# Stepwise changes to a minibinder against a cupin protein

The target was a cupin type-2 domain-containing protein from unclassified Candidatus Rokubacteria.

Target sequence: MADKRVFLEAEVPFTPMAWGQTKVLVGTTPGGGADRLYVAITEYLPRMGHAMHSHAEDDEIMVIVSGKGYTLSDGVRQDLGPGTVVHIPAGCAHENVPVGDTPLRAIIIKAKLGTLGPEPPQGGSR

Starting binder sequence: MSKSKIIIAILDKNGKLIKMIESETDEKEQPEDVVEKLKKEYKDLLDNEKAKLYVRYEVGDKVYALIIYNEDGKLKANVYELPKIKY

The two are predicted to dock like this:
Amino acid sequence: MADKRVFLEAEVPFTPMAWGQTKVLVGTTPGGGADRLYVAITEYLPRMGHAMHSHAEDDEIMVIVSGKGYTLSDGVRQDLGPGTVVHIPAGCAHENVPVGDTPLRAIIIKAKLGTLGPEPPQGGSR
Amino acid sequence: MSKSKIIIAILDKNGKLIKMIESETDEKEQPEDVVEKLKKEYKDLLDNEKAKLYVRYEVGDKVYALIIYNEDGKLKANVYELPKIKY
């Protein structure tokens, strides 16, 4: 097992997407025993288009690092700026729209909650 | 009479957005032909400065995303047809 628990995100190259670019930092393999979390840095490019999307199995958290924009979910617009935290529940359709001429840069965190088993009746769970 | 629209985001080698370009044309070219034209027009940026072009190409009722970049000394492109969304 490669020991890459500590690294600089700046050394990880972006992968191009139709709407911008993303780089996966943690959680690249589905079904691996250690892959319960997904962490990425994502940049939404201005005017490249955006589509409503959802993650049926995952809750998503976005932490905005830089840029300005808004999220659009269930017809509700909410402004995004540095330091904004967004929780997008599993199955909730949303889209993120940068505003102005700069990318909207965010840390994306997802948890694969469908891998948790049933809780015992007497056990506490978290 | 309908025009095709091209939006180009130019990113530097470090992934920083440095310029946005928007244009229209009467031509209804295949996305592959648009890619080849852009490779030629932006050859110095792509080859020498390792810039990446993120392109939204709207033609007729279709929308394409074209991503043009240098990989291992060769110019490459990813072409995606985006879902048709009517407002």

Every structure and binding outcome described here was computed rather than measured.

## Step 1: Position 65

Changing A to Q at position 65 gave predicted binding superior to that of the starting design. On the binder's fourth strand, alanine had rested against target A18. Glutamine kept that contact and hydrogen-bonded to the target backbone at A18 and M48, although binder R56 lost its own bond to M48. The reach of the amide probably explained the gain, and this variant became the baseline.

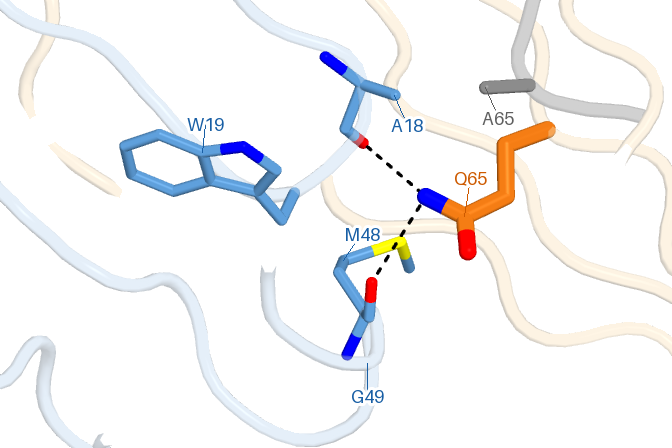
A to Q at position 65, with the old side chain gray, the new one orange, and target A18, W19, M48 and G49 blue. Each close-up shows one of several predicted models, with close polar atoms joined by dashes; some don't hold up in repeat predictions, and the text doesn't count them.

## Step 2: Positions 22 and 52

Per the model, E to D at position 22 with K to R at position 52 enhanced recognition of the target. The shorter acid on strand 2 preserved the salt bridge to target R47. On strand 3, arginine lay against target P16, which lysine had only grazed, perhaps because its flat guanidinium group suited the proline ring. Both changes were kept.

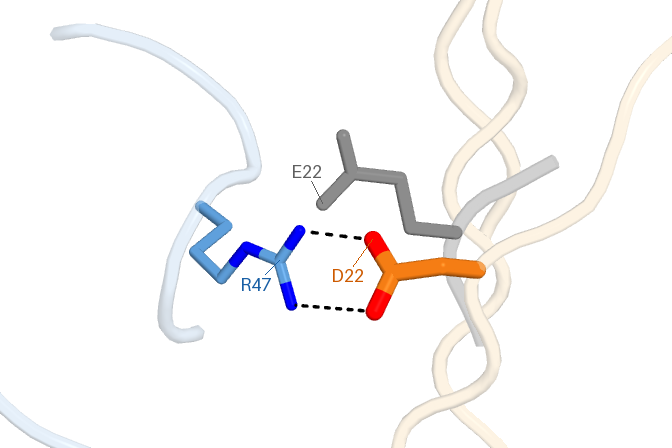
E to D at position 22, beside target R47.

## Step 3: Positions 5, 9 and 52

Next came K to A at position 5, A to E at position 9 and R to F at position 52. The prediction was greatly reduced binding. The variant could not be placed reliably, so its contacts were unknown. Binder A9 had sat near target M48, where a charge may have been unwelcome, but losing R52 could also have mattered. The baseline stood.

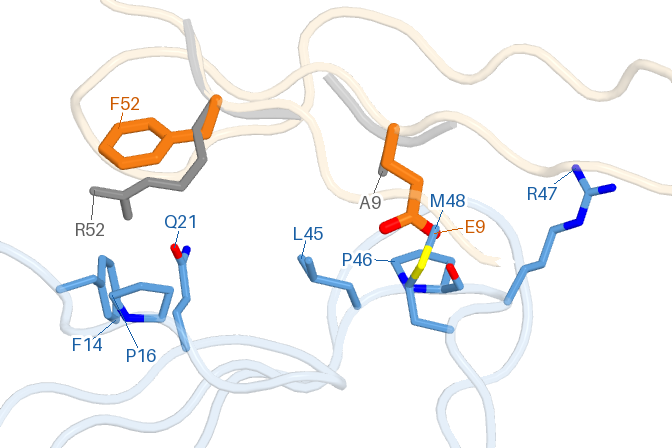
A to E at position 9 and R to F at position 52, laid onto the earlier pose near target F14, P16, L45 and M48.

## Step 4: Positions 7, 11 and 65

For predicted binding, combining I to V at position 7, L to V at position 11 and Q to A at position 65 was beneficial. On strand 1, binder V7 kept target M48 but released R47, while binder V11 only brushed target Q21 and L45. The glutamine's hydrogen bonds disappeared, but binder R56 regained the target M48 backbone, and binder Y54 engaged target P16 and Q21. Smaller side chains may have let these neighbors settle. All three changes were carried forward.

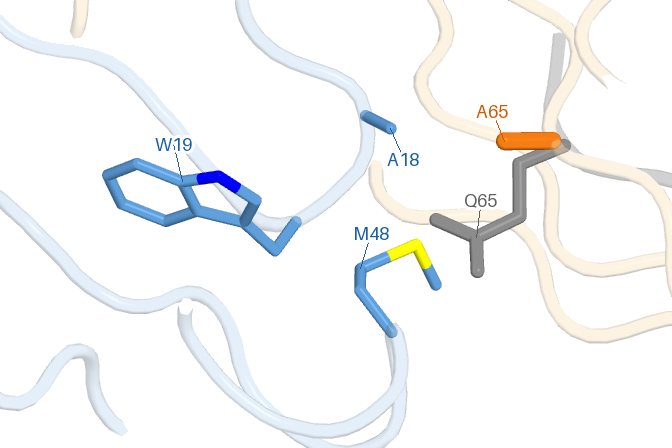
Q to A at position 65, near target A18, W19 and M48.

## Step 5: Positions 7, 11 and 52

By the model's reckoning, V to I at position 7, V to L at position 11 and R to K at position 52 made a much weaker binder. The larger strand 1 residues recovered their packing against target R47 and L45, but lysine failed to hold target P16, and binder Y87 left target H50. Added packing in one place evidently did not guarantee a better interface. The baseline was retained.

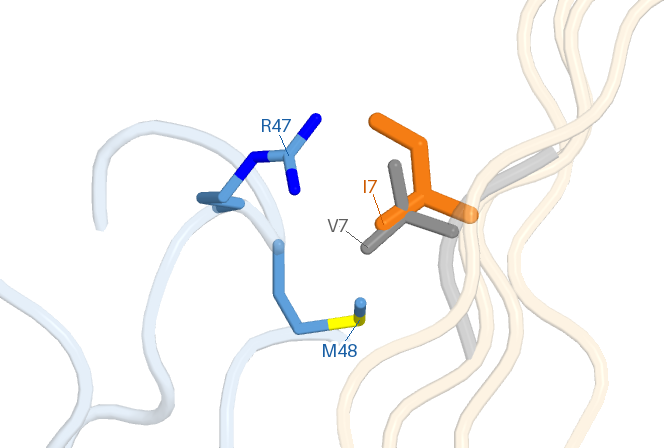
V to I at position 7, beside target R47 and M48.

## Step 6: Positions 17, 52 and 85

Set against the baseline, a variant with L to I at position 17, R to V at position 52 and I to N at position 85 had far inferior predicted binding. Binder I17, in a loop, added target L45 to its contacts with P46 and P103. However, valine scarcely reached target P16, and asparagine gave up target H50. These losses plausibly outweighed the addition, and the changes were dropped.

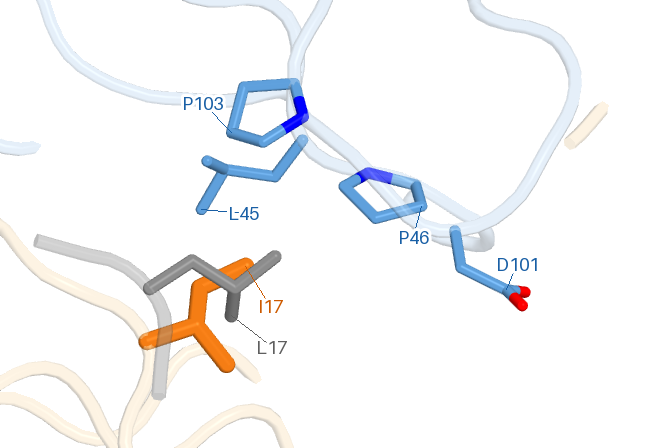
L to I at position 17, among target L45, P46, D101 and P103.

## Step 7: Positions 4 and 9

The model indicated that S to V at position 4 with A to L at position 9 improved recognition. Both lay on strand 1, but position 4 made no lasting target contact before or after. Where alanine had skimmed target L45 and M48, leucine nestled against both and against P46. Filling this hydrophobic patch was the likelier cause, though it was not tested alone. The pair entered the baseline.

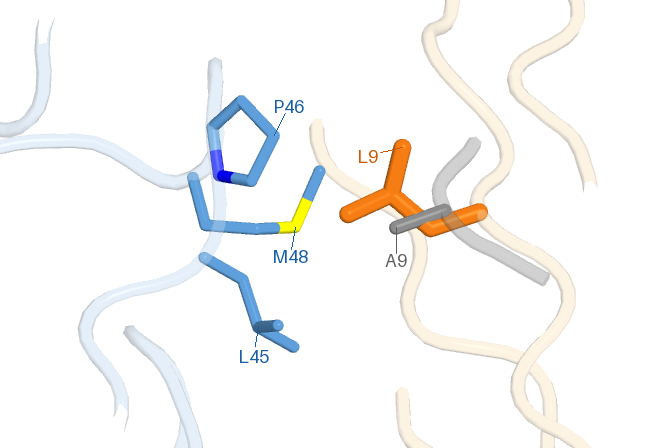
A to L at position 9, with target L45, P46 and M48.

## Step 8: Positions 20 and 56

This step paired M to I at position 20 with R to K at position 56, and predicted binding stayed about level. On strand 2, isoleucine kept target P46 and D101 but lost R47. On strand 3, lysine still touched target M48, without arginine's backbone hydrogen bond or its contact with target G49. Those interactions therefore seemed dispensable, but neither change was adopted.

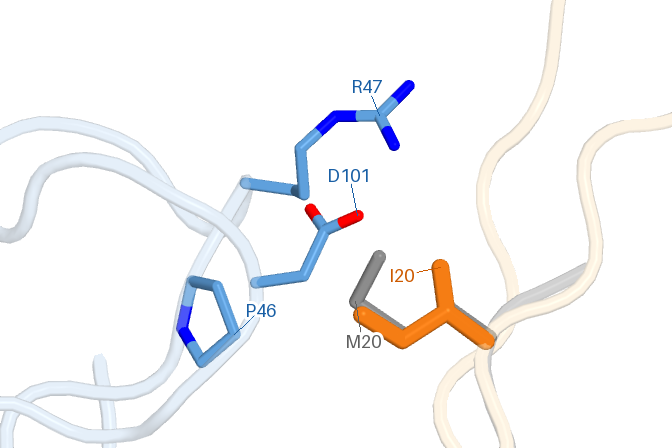
M to I at position 20, near target P46, R47 and D101.

## Step 9: Positions 39, 54 and 80

Together, K to M at position 39, Y to F at position 54 and Y to F at position 80 were harmful to modelled binding. Position 39, in the helix, stayed clear of the target, and binder F80 preserved the contact with target A18. On strand 3, binder F54 still packed against target P16, G20 and L45, but lacked the hydroxyl that had bonded to Q21. That loss was the probable cost, and the baseline remained.

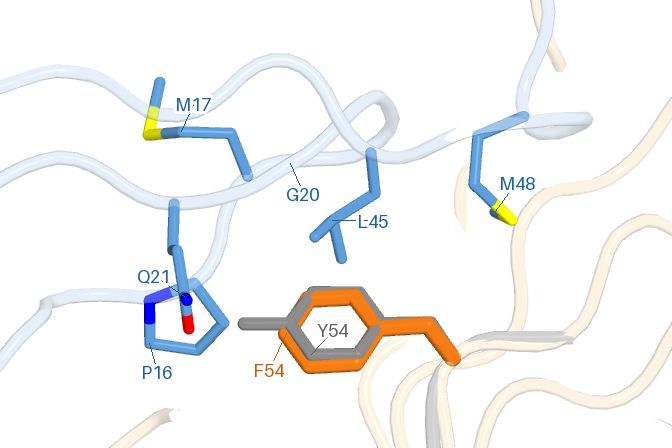
Y to F at position 54, among target P16, G20, Q21, L45 and M48.

## Step 10: Position 67

With I to V at position 67, the binder was computed to be about as good as the baseline. The shorter strand 4 side chain kept target P16 and lost M17, suggesting that the latter contact contributed little. Isoleucine was retained.

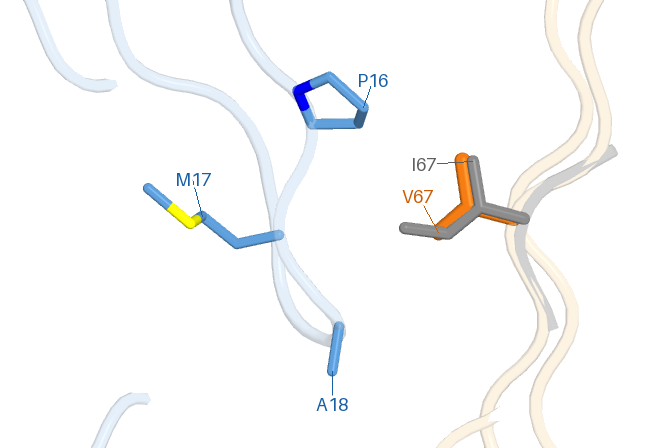
I to V at position 67, beside target P16, M17 and A18.

## Step 11: Position 50

Changing K to G at position 50 gave predicted binding indistinguishable from the baseline. Neither residue made steady contact with the target from this loop, and the change was not kept.

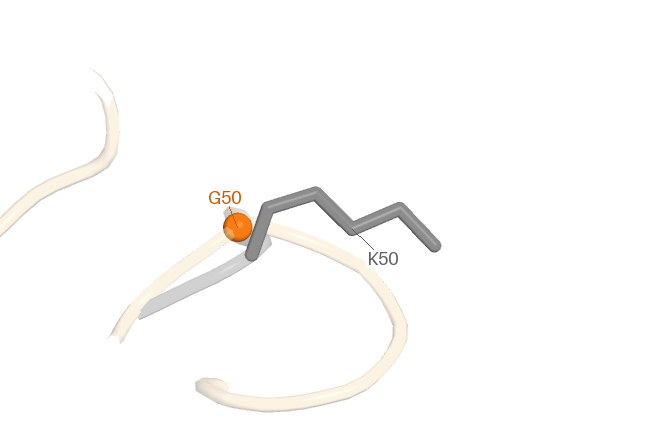
K to G at position 50, with no target residue near enough to draw.

## Step 12: Positions 28 and 80

According to the model, K to N at position 28 with Y to F at position 80 left recognition intact. Loop position 28 lay outside the interface, and either ring on strand 5 could rest on target A18. The baseline was unchanged, but the result strengthened the inference that position 54 had caused the decline in step 9.

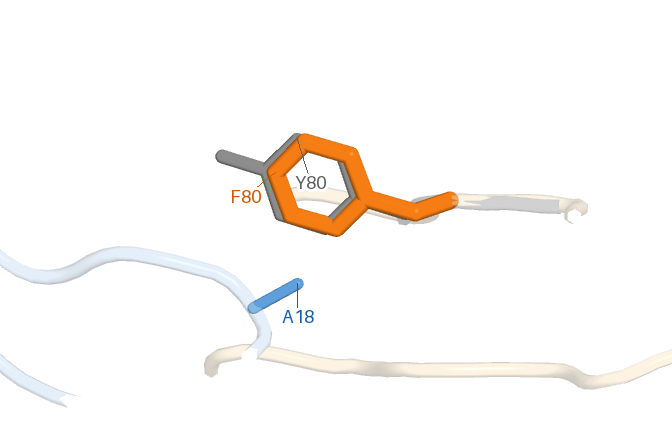
Y to F at position 80, next to target A18.

## Step 13: Position 85

For I to V at position 85, the prediction was essentially no effect on binding. This loop residue had lost its contact with target H50 in step 7, and valine formed no new one. Isoleucine stayed.

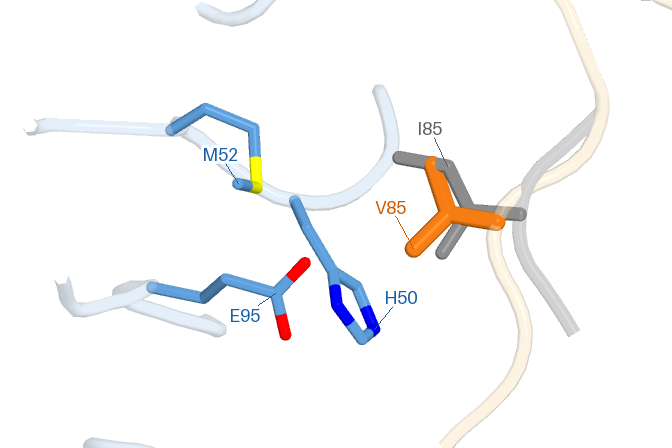
I to V at position 85, with target H50, M52 and E95.

## Step 14: Positions 54 and 87

Combining Y to V at position 54 with Y to L at position 87 was very harmful to predicted binding. Valine touched target L45 and M48 but surrendered P16, G20 and the hydrogen bond to Q21, which bonded to binder R52 instead. Since binder Y87 had made only glancing contacts, losing the ring and hydroxyl at 54 probably mattered more. Both changes were discarded.

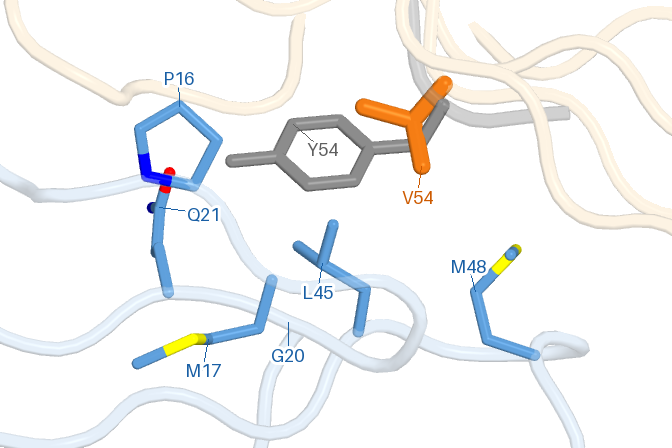
Y to V at position 54, among target P16, G20, Q21, L45 and M48.

## Step 15: Positions 7 and 15

The model rated the variant with V to W at position 7 and G to M at position 15 a far weaker binder. Tryptophan touched target R47 but not M48, while methionine kept the loop's backbone bond to target Q21 and added F14. The contacts did not explain so large a decline, though crowding or loss of glycine's flexibility might have. The baseline held.

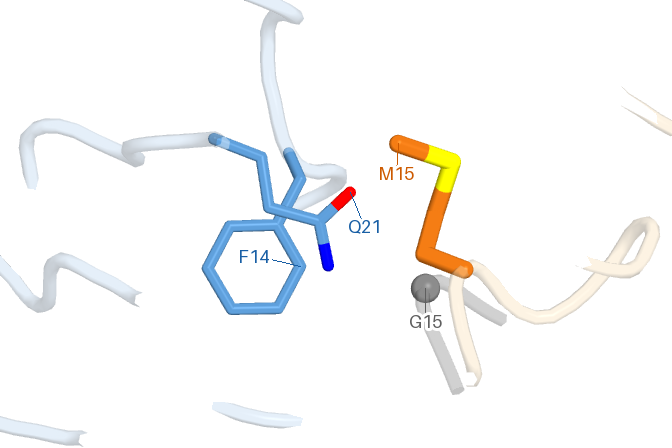
G to M at position 15, near target F14 and Q21.

## Step 16: Positions 20 and 52

Compared with the baseline, M to Q at position 20 plus R to E at position 52 gave far inferior computed binding. No dependable arrangement of the complex emerged. Binder M20 had covered target P46, R47 and D101, and binder R52 had covered target P16. Added polarity at one site or charge reversal at the other may have disrupted this packing, and neither change was kept.

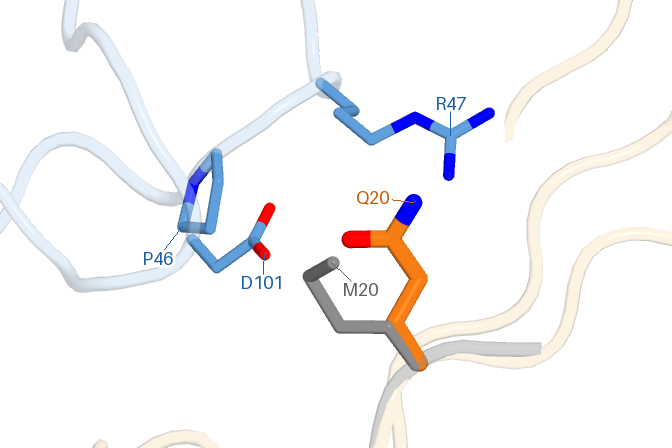
M to Q at position 20, laid onto the earlier pose beside target P46, R47 and D101.

## Step 17: Positions 52 and 67

Per the model, R to W at position 52 with I to F at position 67 severely impaired recognition. Tryptophan met target F14 instead of P16, while phenylalanine kept target P16 but lost M17. Losing M17 had been tolerated in step 10, so the missing arginine or the bulk of the rings seemed more likely responsible. The baseline stood.

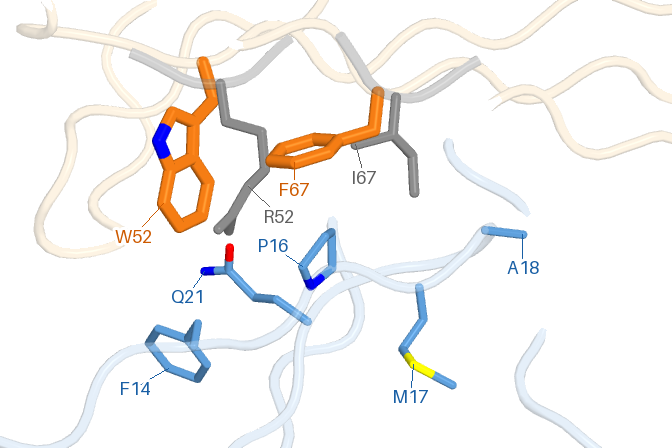
R to W at position 52 and I to F at position 67, with target F14, P16, M17, A18 and Q21.

## Step 18: Positions 17 and 87

This step combined L to W at position 17 with Y to T at position 87, and predicted binding fell sharply. Tryptophan lay against target P46 and P103 as leucine had, while threonine lost faint contacts with target M52 and E95. These small differences left the result unexplained, and the variant was set aside.

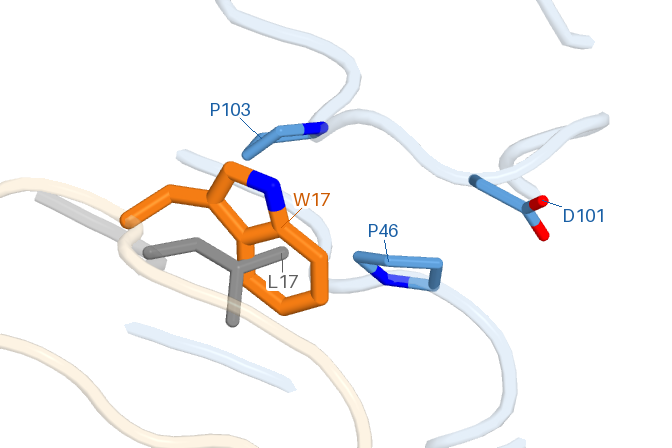
L to W at position 17, beside target P46, D101 and P103.

## The final design and the target's preferences

The best design was the baseline established in step 7, which was predicted to bind far better than the start, with a confidently modelled interface. It differed from the starting binder in carrying V4, V7, L9, V11, D22 and R52.

Final binder sequence: MSKVKIVILIVDKNGKLIKMIDSETDEKEQPEDVVEKLKKEYKDLLDNEKARLYVRYEVGDKVYALIIYNEDGKLKANVYELPKIKY

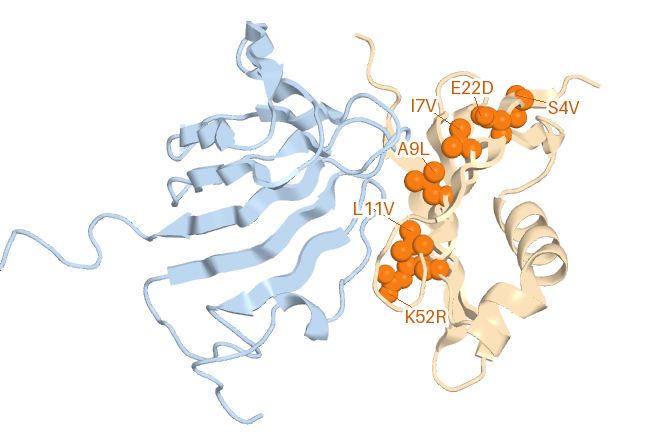
The whole final complex, with the target pale blue, the binder pale orange and side chains that differ from the start as orange spheres.

The predictions favored moderately sized hydrophobic residues, binder V7, L9, L17 and M20, over the target stretch from L45 to M48, with an acid at binder position 22 pairing with target R47. Around target P16, they favored binder R52 and Y54, the tyrosine offering both a ring for packing and a hydroxyl for target Q21, which also bonded to the backbone of binder G15. Binder A65, I67 and Y80 covered target P16 to A18, and conservative changes were tolerated at binder positions 20, 56, 67 and 80.

The predictions disfavored every variant that replaced binder R52 or Y54, as well as those with an acid at 9, glutamine at 20, methionine at 15, or a large aromatic residue at 7, 17 or 67. Each of these came alongside other changes, so they were best read as likely hazards to avoid.